# A nanobody against ferrous iron transport protein A

The target is bacterial ferrous iron transport protein A: MPPLRLRATPGATMDTQPDSMGAEQARSEGRAIPLTQLPSGAQARVVRVVHDADGHWRKLSALGIVPGTMLQLVQRFPTYALRTGLAMVAIDKQLAALIEVEPL

The starting nanobody, numbered sequentially along its chain: QVQLQESGGGLVQPGGSLRLSCIASGRTISTYDVGWFRQVPGKERTFVSGINGNGGSTYYVNSVKGRFTISRDRAKNTVYLQMNSLKPEDTAVYYCAADDPTTGKEYWGQGTQVTVSS

Modelled complex:
């Protein structure tokens, strides 16, 4: 049996986790999605980073992933590889679920 | 709703070749990101190779670059891993995984054993 480490949570949609509860109406023009639902290869702009209770969001800030950041999701295996300008950043799915993006 | 089944594993001598298949049923995975992983008993599963659903870009860990090739046959709803120049350290259970980009849902196969031994 494979370990459950790679099992998808339903994504950090705004309604599925207390820490990721974004009111979709309050935050978006109906276009923001969790990064975990962005097709690989697609580009997007970060519109919000969920501030989880354990403070993992701070790692994203340290990596330059903040509202307004433009990124490309290059791949999601083994981790989410994001191109931000000339930099390549790798984050796990739990961190990726904190990022809400507007696809371009 | 998607089921993945690996096949093509077996016993092979060093330097040999095998082709693994990851066959999907229930729904097409033509737009899914698909990856191959491997696991030796008692150790963590590790990534081997992946192929993006969008654009079809492929990627590999360094230890298999030049020896392994991942590919997709959309008509057969199947992803392959061609494994050439096999080494004893490639011995593992190989798993495929697929990620639905519209839901973020992951699917895993049951695994196929690859044994590289004299």
């Amino acid at each position: 049996m494979p370990p459950l480490r790679l099992r998808a949570t339903p994504g950090a949609t705004m309604d599925t986790q207390p820490d990721s509860m974004g009111a979709e109406q309050a935050r978006s023009e109906g276009r923001a999605i969790p990064l975990t639902q962005l097709p690989s290869g697609a580009q997007a702009r970060v519109v919000r980073v969920v501030h989880d209770a354990d403070g993992h969001w701070r790692k994203l800030s340290a990596l330059g992933i903040v509202p307004g950041t433009m990124l490309q999701l290059v791949q999601r295996f083994p981790t989410y590889a994001l191109r931000t300008g000339l930099a390549m950043v790798a984050i796990d799915k739990q961190l990726a679920a904190l990022i809400e993006v507007e696809p371009l | 709703q998607v089921q993945l089944q690996e096949s093509g594993g077996g016993l092979v001598q060093p330097g040999g070749s095998l082709r693994l298949s990851c066959i999907a049923s229930g729904r097409t995975i033509s737009t899914y990101d698909v990856g191959w992983f491997r696991q030796v008993p008692g150790k963590e599963r590790t990534f081997v190779s992946g192929i993006n659903g969008n654009g079809g870009s492929t990627y590999y860990v360094n230890s298999v670059k030049g020896r392994f090739t991942i590919s997709r046959d959309r008509a057969k709803n199947t992803v392959y891993l061609q494994m050439n120049s096999l080494k004893p350290e490639d011995t593992a259970v190989y798993y495929c995984a697929a990620d639905d980009p519209t839901t973020g849902k992951e699917y895993w196969g049951q695994g196929t054993q690859v044994t590289v031994s004299s």

Every structure and outcome here reflects a computer prediction of the interface, not a laboratory measurement.

## CDR3 and the target's Gln37 loop

The first mutant, Thr102→Arg/Thr103→Arg, replaces two CDR3 threonines that only graze target Gln37. Computed binding goes up, and this becomes the template, the design on which further mutations are made. Arg102 merely brushes target Asp19, and Arg103 finds no lasting partner. The benefit may be indirect, since the binder shifts and its Pro101 settles against target Gln37 and Arg76.

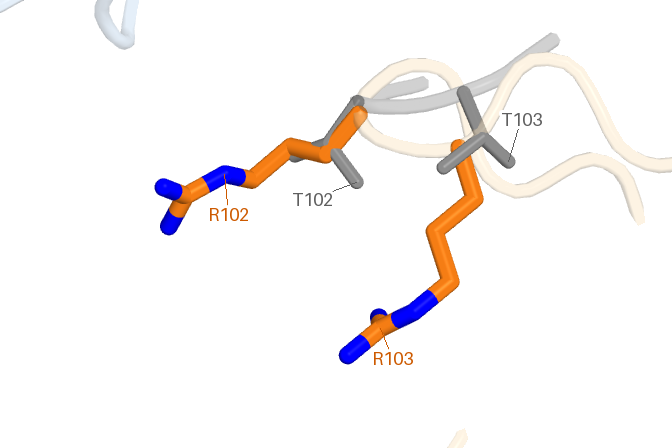
Thr102→Arg/Thr103→Arg has no target residue near enough to draw; close-ups show old side chains in gray, new ones in orange and target residues in blue. The close-ups each come from a single predicted structure, whose polar contacts are dashed; the text counts only contacts that most of the models share.

Asn54→Ser/Pro101→Tyr changes that proline and a CDR2 asparagine hydrogen-bonded to the backbone of target Ser40. The pair is expected to enhance affinity greatly and is carried forward. Ser54 gives up the bond, while Tyr101 spreads across target Gln37, Leu38, Pro39 and Arg76. The ring's broader coverage is a plausible cause, though neither mutation is tested alone.

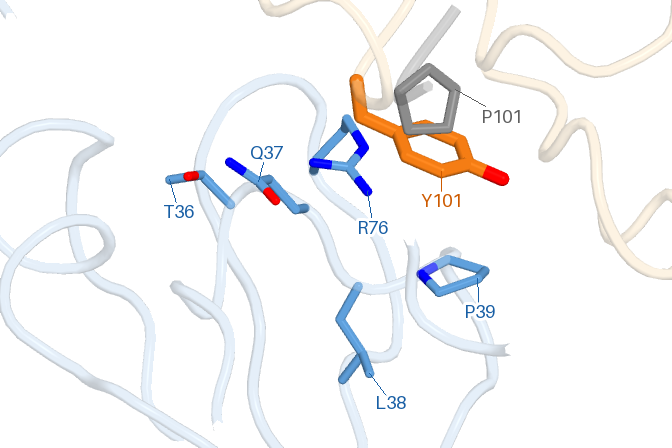
Pro101→Tyr beside target Thr36, Gln37, Leu38, Pro39 and Arg76.

## Around target Arg76 and Phe77

In Ala97→Met/Lys105→Glu, the original alanine rests on target Phe77 and the lysine has no stable contact. Computed binding goes down sharply, so the template stays. Met97 still meets Phe77, and Glu105 has no partner. Although two salt bridges form elsewhere, binder Asp33, Phe37 and Asn52 each lose a contact, suggesting that the binder sits less snugly.

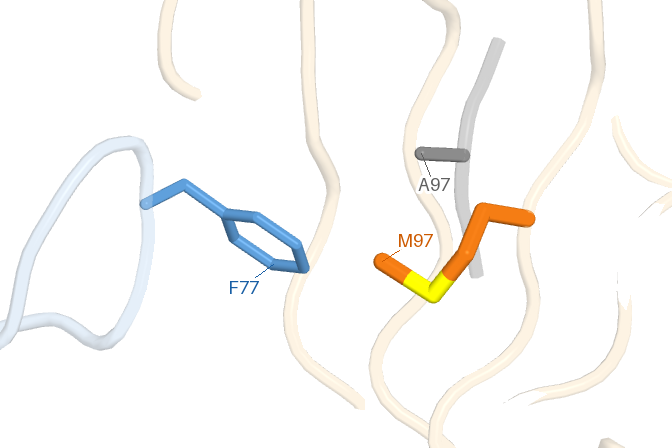
Ala97→Met next to target Phe77.

Asp33→Tyr/Tyr101→Phe alters the tyrosine on the target's Gln37 loop and a busy CDR1 aspartate, which bonds to target Ser40, lies against Arg76 and Phe77, and forms a salt bridge with Arg76. The mutant is computed to be highly unfavorable. No reliable binding arrangement emerges. Exchanging a small, charged partner of Arg76 for a bulky ring seems a likelier cause than removing one hydroxyl at 101.

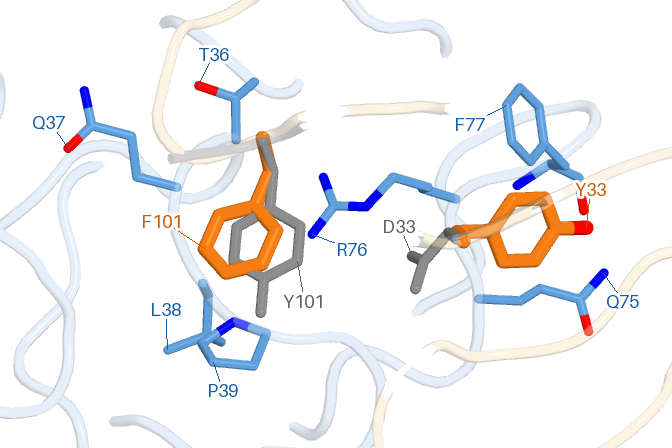
Asp33→Tyr/Tyr101→Phe, overlaid on the template's pose, with target Gln37, Pro39, Arg76 and Phe77.

Asn52→Thr/Tyr59→Phe concerns two CDR2 residues. Asn52 touches target Ser40 and bonds to the Val74 backbone, while Tyr59 covers target Gln75 and Phe77 and bonds to the Phe77 backbone. The change is expected to reduce affinity substantially. Thr52 keeps only Ser40, and Phe59 slides onto Val74 and Gln75. Both backbone hydrogen bonds disappear, which probably loosens the grip on this stretch.

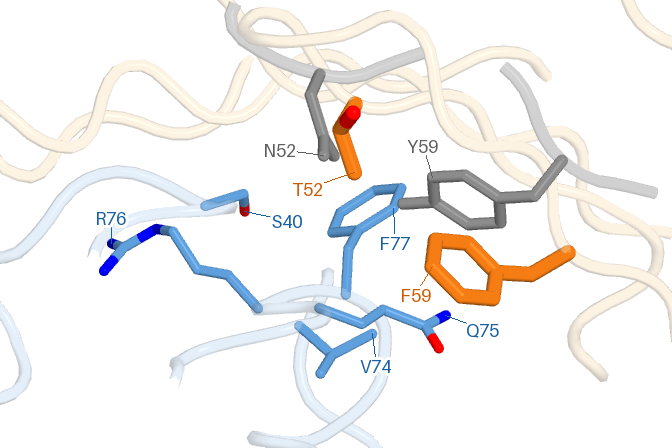
Asn52→Thr/Tyr59→Phe among target Ser40, Val74, Gln75 and Phe77.

Ala97→Met/Asp99→Trp replaces two CDR3 residues lying on target Phe77, the aspartate also touching Arg76. Computed binding goes up, making this the new template. Met97 stays on Phe77, while Trp99 contacts target Thr36, Arg76 and Lys93 and bonds to the Thr36 backbone. Binder Glu106 gains a salt bridge to Lys93, though Tyr101 leaves Leu38 and Arg76. Tryptophan may help by offering both a broad surface and a hydrogen-bond donor. Met97 appears in a favorable and an unfavorable pair, so its own effect is unresolved.

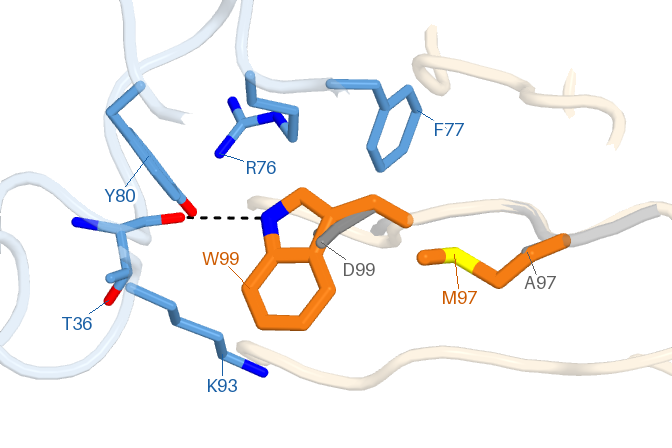
Ala97→Met/Asp99→Trp with target Thr36, Arg76, Phe77 and Lys93.

Tyr59→Arg/Tyr101→Thr removes two rings, one on target Gln75 and Phe77, the other on Gln37 and Pro39. This is computed to be unfavorable. Arg59 keeps Gln75 and bonds to the Phe77 backbone, and Thr101 adds Leu38 and a bond to Arg76. However, both Arg59 and binder Phe37 lack packing against target Phe77, a loss the new bonds apparently cannot offset.

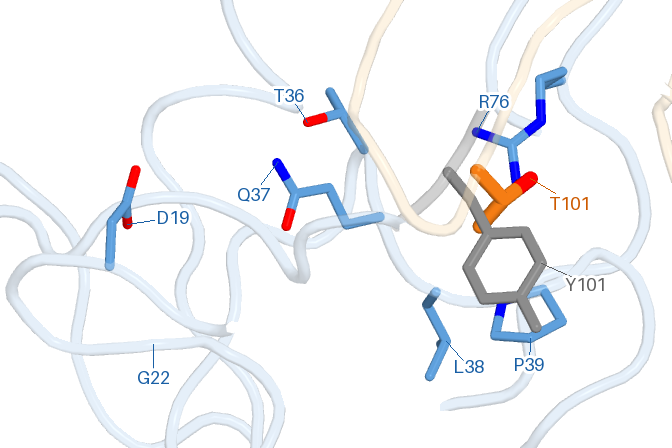
Tyr101→Thr near target Gln37, Leu38, Pro39 and Arg76.

## The CDR3 tip and target Gln37

Tyr101→Trp/Gly104→Lys enlarges the ring on target Gln37 and Pro39 and replaces a glycine that skims Gln37. Computed binding goes down steeply, and the binder cannot be placed with confidence. Extra bulk or the loss of glycine's flexibility could disturb the loop, but no contacts are available to check this.

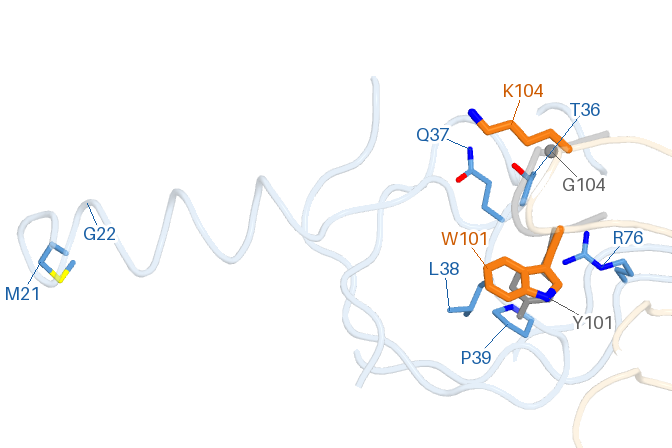
Tyr101→Trp/Gly104→Lys with target Thr36, Gln37, Pro39 and Arg76.

Both residues replaced in Arg103→Tyr/Gly104→Asp touch target Gln37 only lightly. The mutant is expected to reduce affinity. Tyr103 makes no persistent contact, and Asp104 just grazes target Thr9, Thr36, Gln37 and Lys93. Again, the loop may need its glycine.

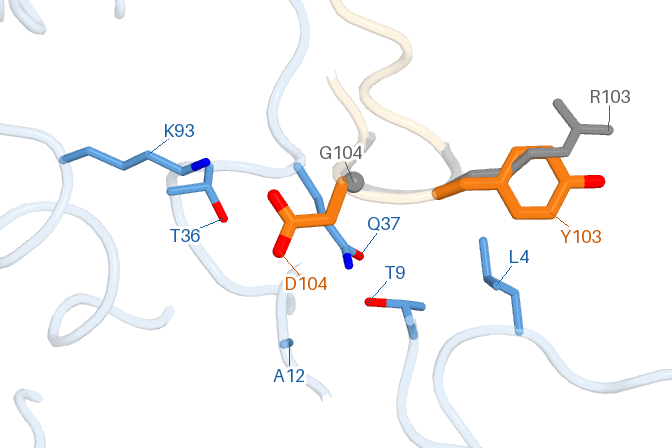
Arg103→Tyr/Gly104→Asp near target Thr9, Thr36, Gln37 and Lys93.

Val34→Thr/Arg102→Lys makes conservative changes to residues at the fringes of target Phe77 and Gln37, respectively. Computed binding goes down. The binder shifts, but both faint contacts persist, so they do not explain the result.

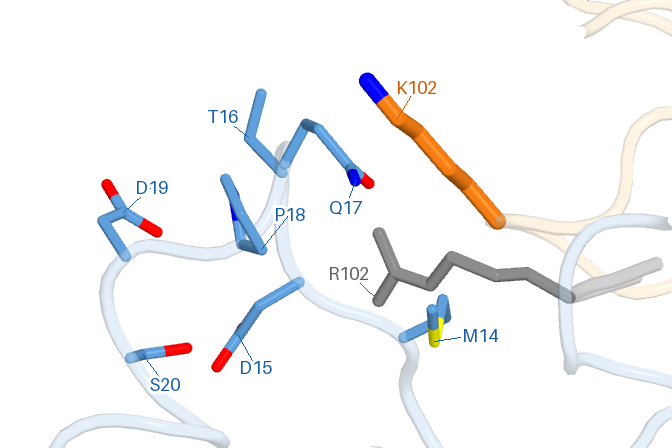
Arg102→Lys beside the target stretch from Met14 to Ser20.

## CDR1, CDR2 and the surface from target Ser40 to Phe77

Tyr32→Asn/Tyr59→Phe changes one tyrosine with no regular target contact and another on target Gln75 and Phe77. The pair is computed to be strongly unfavorable. Asn32 has no partner either, and Phe59 keeps Gln75 but leaves Phe77. Both Phe59 mutants lose this contact, suggesting that the hydroxyl helps position the ring.

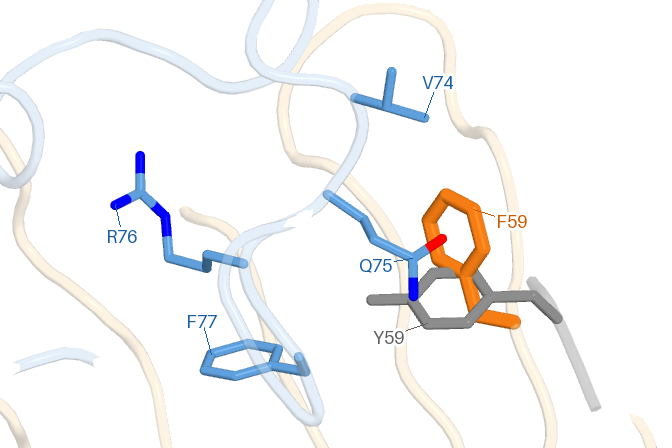
Tyr59→Phe alongside target Val74, Gln75, Arg76 and Phe77.

Tyr59→Asp/Gly104→Asn revisits that tyrosine and the glycine beside target Gln37. A large drop in computed binding follows. Asp59 bonds to target Gln75, while Asn104 bonds to Thr36 and leans on Gln37. These polar contacts seem poor compensation for the glycine and for a ring against Phe77.

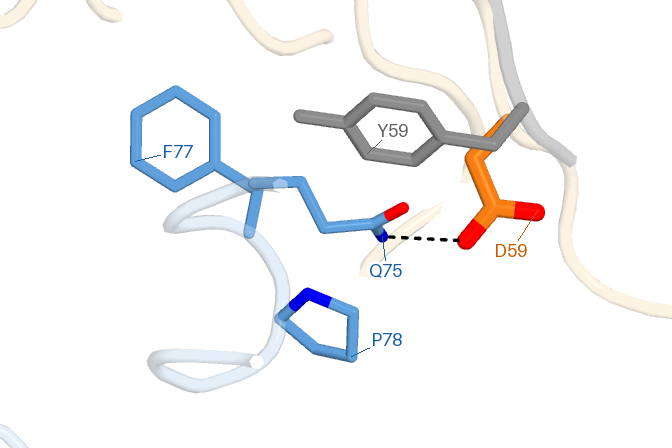
Tyr59→Asp with target Gln75, Phe77 and Pro78.

In Ser54→Gln/Met97→Gln, the serine sits at the edge of target Ser40 and the methionine rests on Phe77. The combination is expected to reduce affinity. Gln54 only brushes target Pro39, Ser40 and Ala42. Gln97 still reaches Phe77, but its polar amide probably suits that ring less well than methionine does.

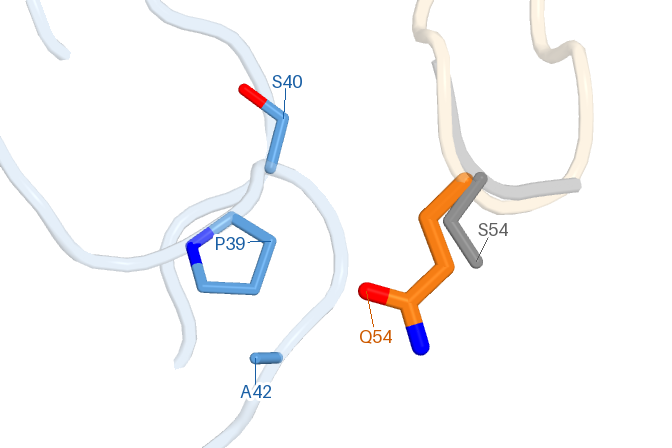
Ser54→Gln near target Pro39, Ser40 and Ala42.

Arg27→Leu/Ser54→Pro takes the same serine and a CDR1 arginine with no consistent partner. Computed binding goes down markedly. Leu27 stays off the target and Pro54 just skims target Pro39 and Ser40, so contacts offer no explanation. Proline might strain the CDR2 turn.

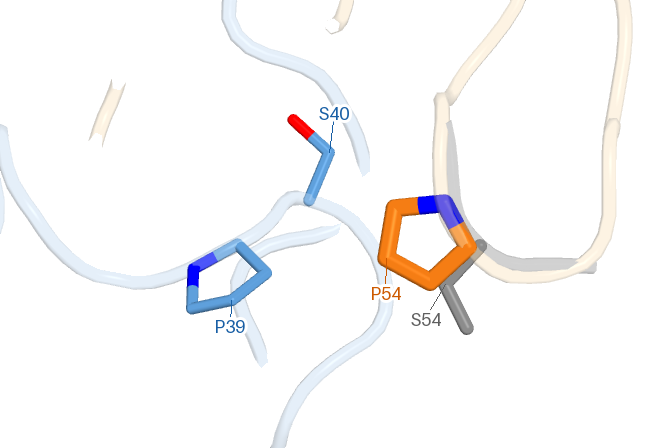
Ser54→Pro beside target Pro39 and Ser40.

Asp33→Ser/Arg102→Glu replaces the aspartate engaging target Ser40, Arg76 and Phe77, plus the arginine grazing Gln37. This is computed to be very unfavorable, with no dependable placement of the binder. Since both a small and a large replacement for Asp33 fare this way, the missing charge is a reasonable suspect, although the charge reversal at 102 could contribute.

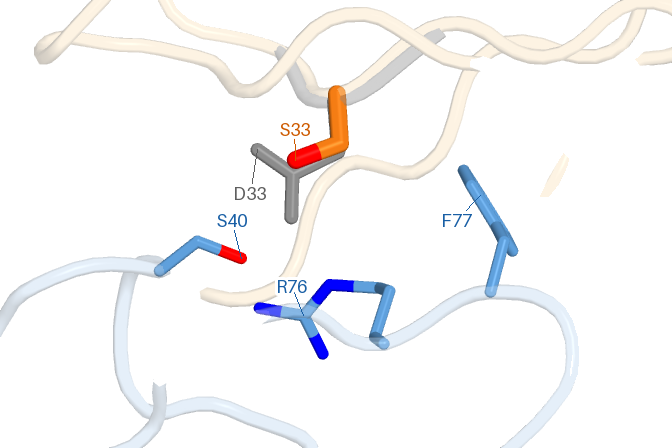
Asp33→Ser, overlaid on the template's pose, with target Ser40, Arg76 and Phe77.

Gly35→Pro/Tyr101→Leu changes a glycine barely reaching target Phe77 and the tyrosine on Gln37 and Pro39. Computed binding goes down. Leu101 keeps both partners, and binder Pro35 and Trp99 now press on Phe77. But binder Phe37 and Tyr59 lose Phe77, and Asp33 loses packing against Arg76, so proline may displace more useful contacts.

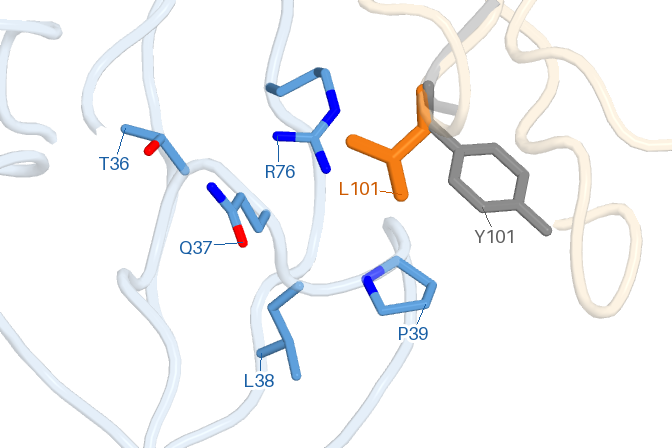
Tyr101→Leu with target Gln37, Leu38, Pro39 and Arg76.

Thr58→Pro/Arg102→Lys pairs a threonine lacking any firm contact with the arginine near target Gln37. Computed binding is essentially unchanged, and the template is retained. Pro58 has no partner, Lys102 still grazes Gln37, and binder Ser54 gains a bond to the target's Ser40 backbone. Lys102 appears tolerable, hinting that Val34→Thr caused the earlier decline.

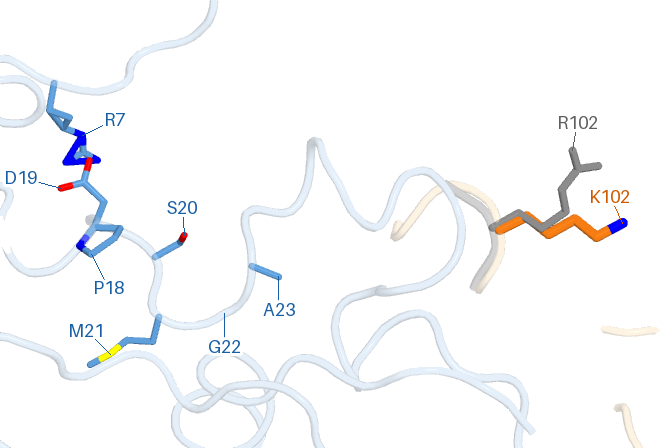
Arg102→Lys near target Arg7 and the stretch from Pro18 to Ala23.

## The whole interface

The best design is the Ala97→Met/Asp99→Trp mutant, which also carries Asn54→Ser/Pro101→Tyr and Thr102→Arg/Thr103→Arg. Its interface is confidently predicted, and its expected affinity is far above the starting nanobody's.

Its sequence: QVQLQESGGGLVQPGGSLRLSCIASGRTISTYDVGWFRQVPGKERTFVSGINGSGGSTYYVNSVKGRFTISRDRAKNTVYLQMNSLKPEDTAVYYCMAWDYRRGKEYWGQGTQVTVSS

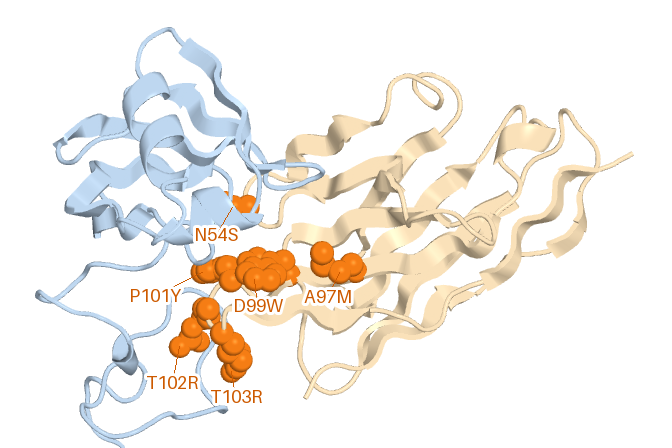
The final complex, with the target in pale blue, the binder in pale orange and side chains that differ from the start as orange spheres.

The predictions favor surrounding target Phe77 with aromatic and nonpolar side chains, here binder Phe37, Phe47, Tyr59 and Met97. They favor an aspartate at binder position 33 for target Arg76 and Ser40, and an asparagine at 52 to bond with the Val74 backbone. In CDR3, the preferred arrangement has Trp99 spanning target Thr36, Arg76 and Lys93, Tyr101 covering Gln37 and Pro39, and Glu106 pairing with Lys93.

Because the mutations come in pairs, individual assignments remain inferences. Still, the predictions argue against removing the charge at binder position 33, replacing Tyr59 or Gly104, putting proline at 35 or 54, and trading packing around target Phe77 for extra hydrogen bonds.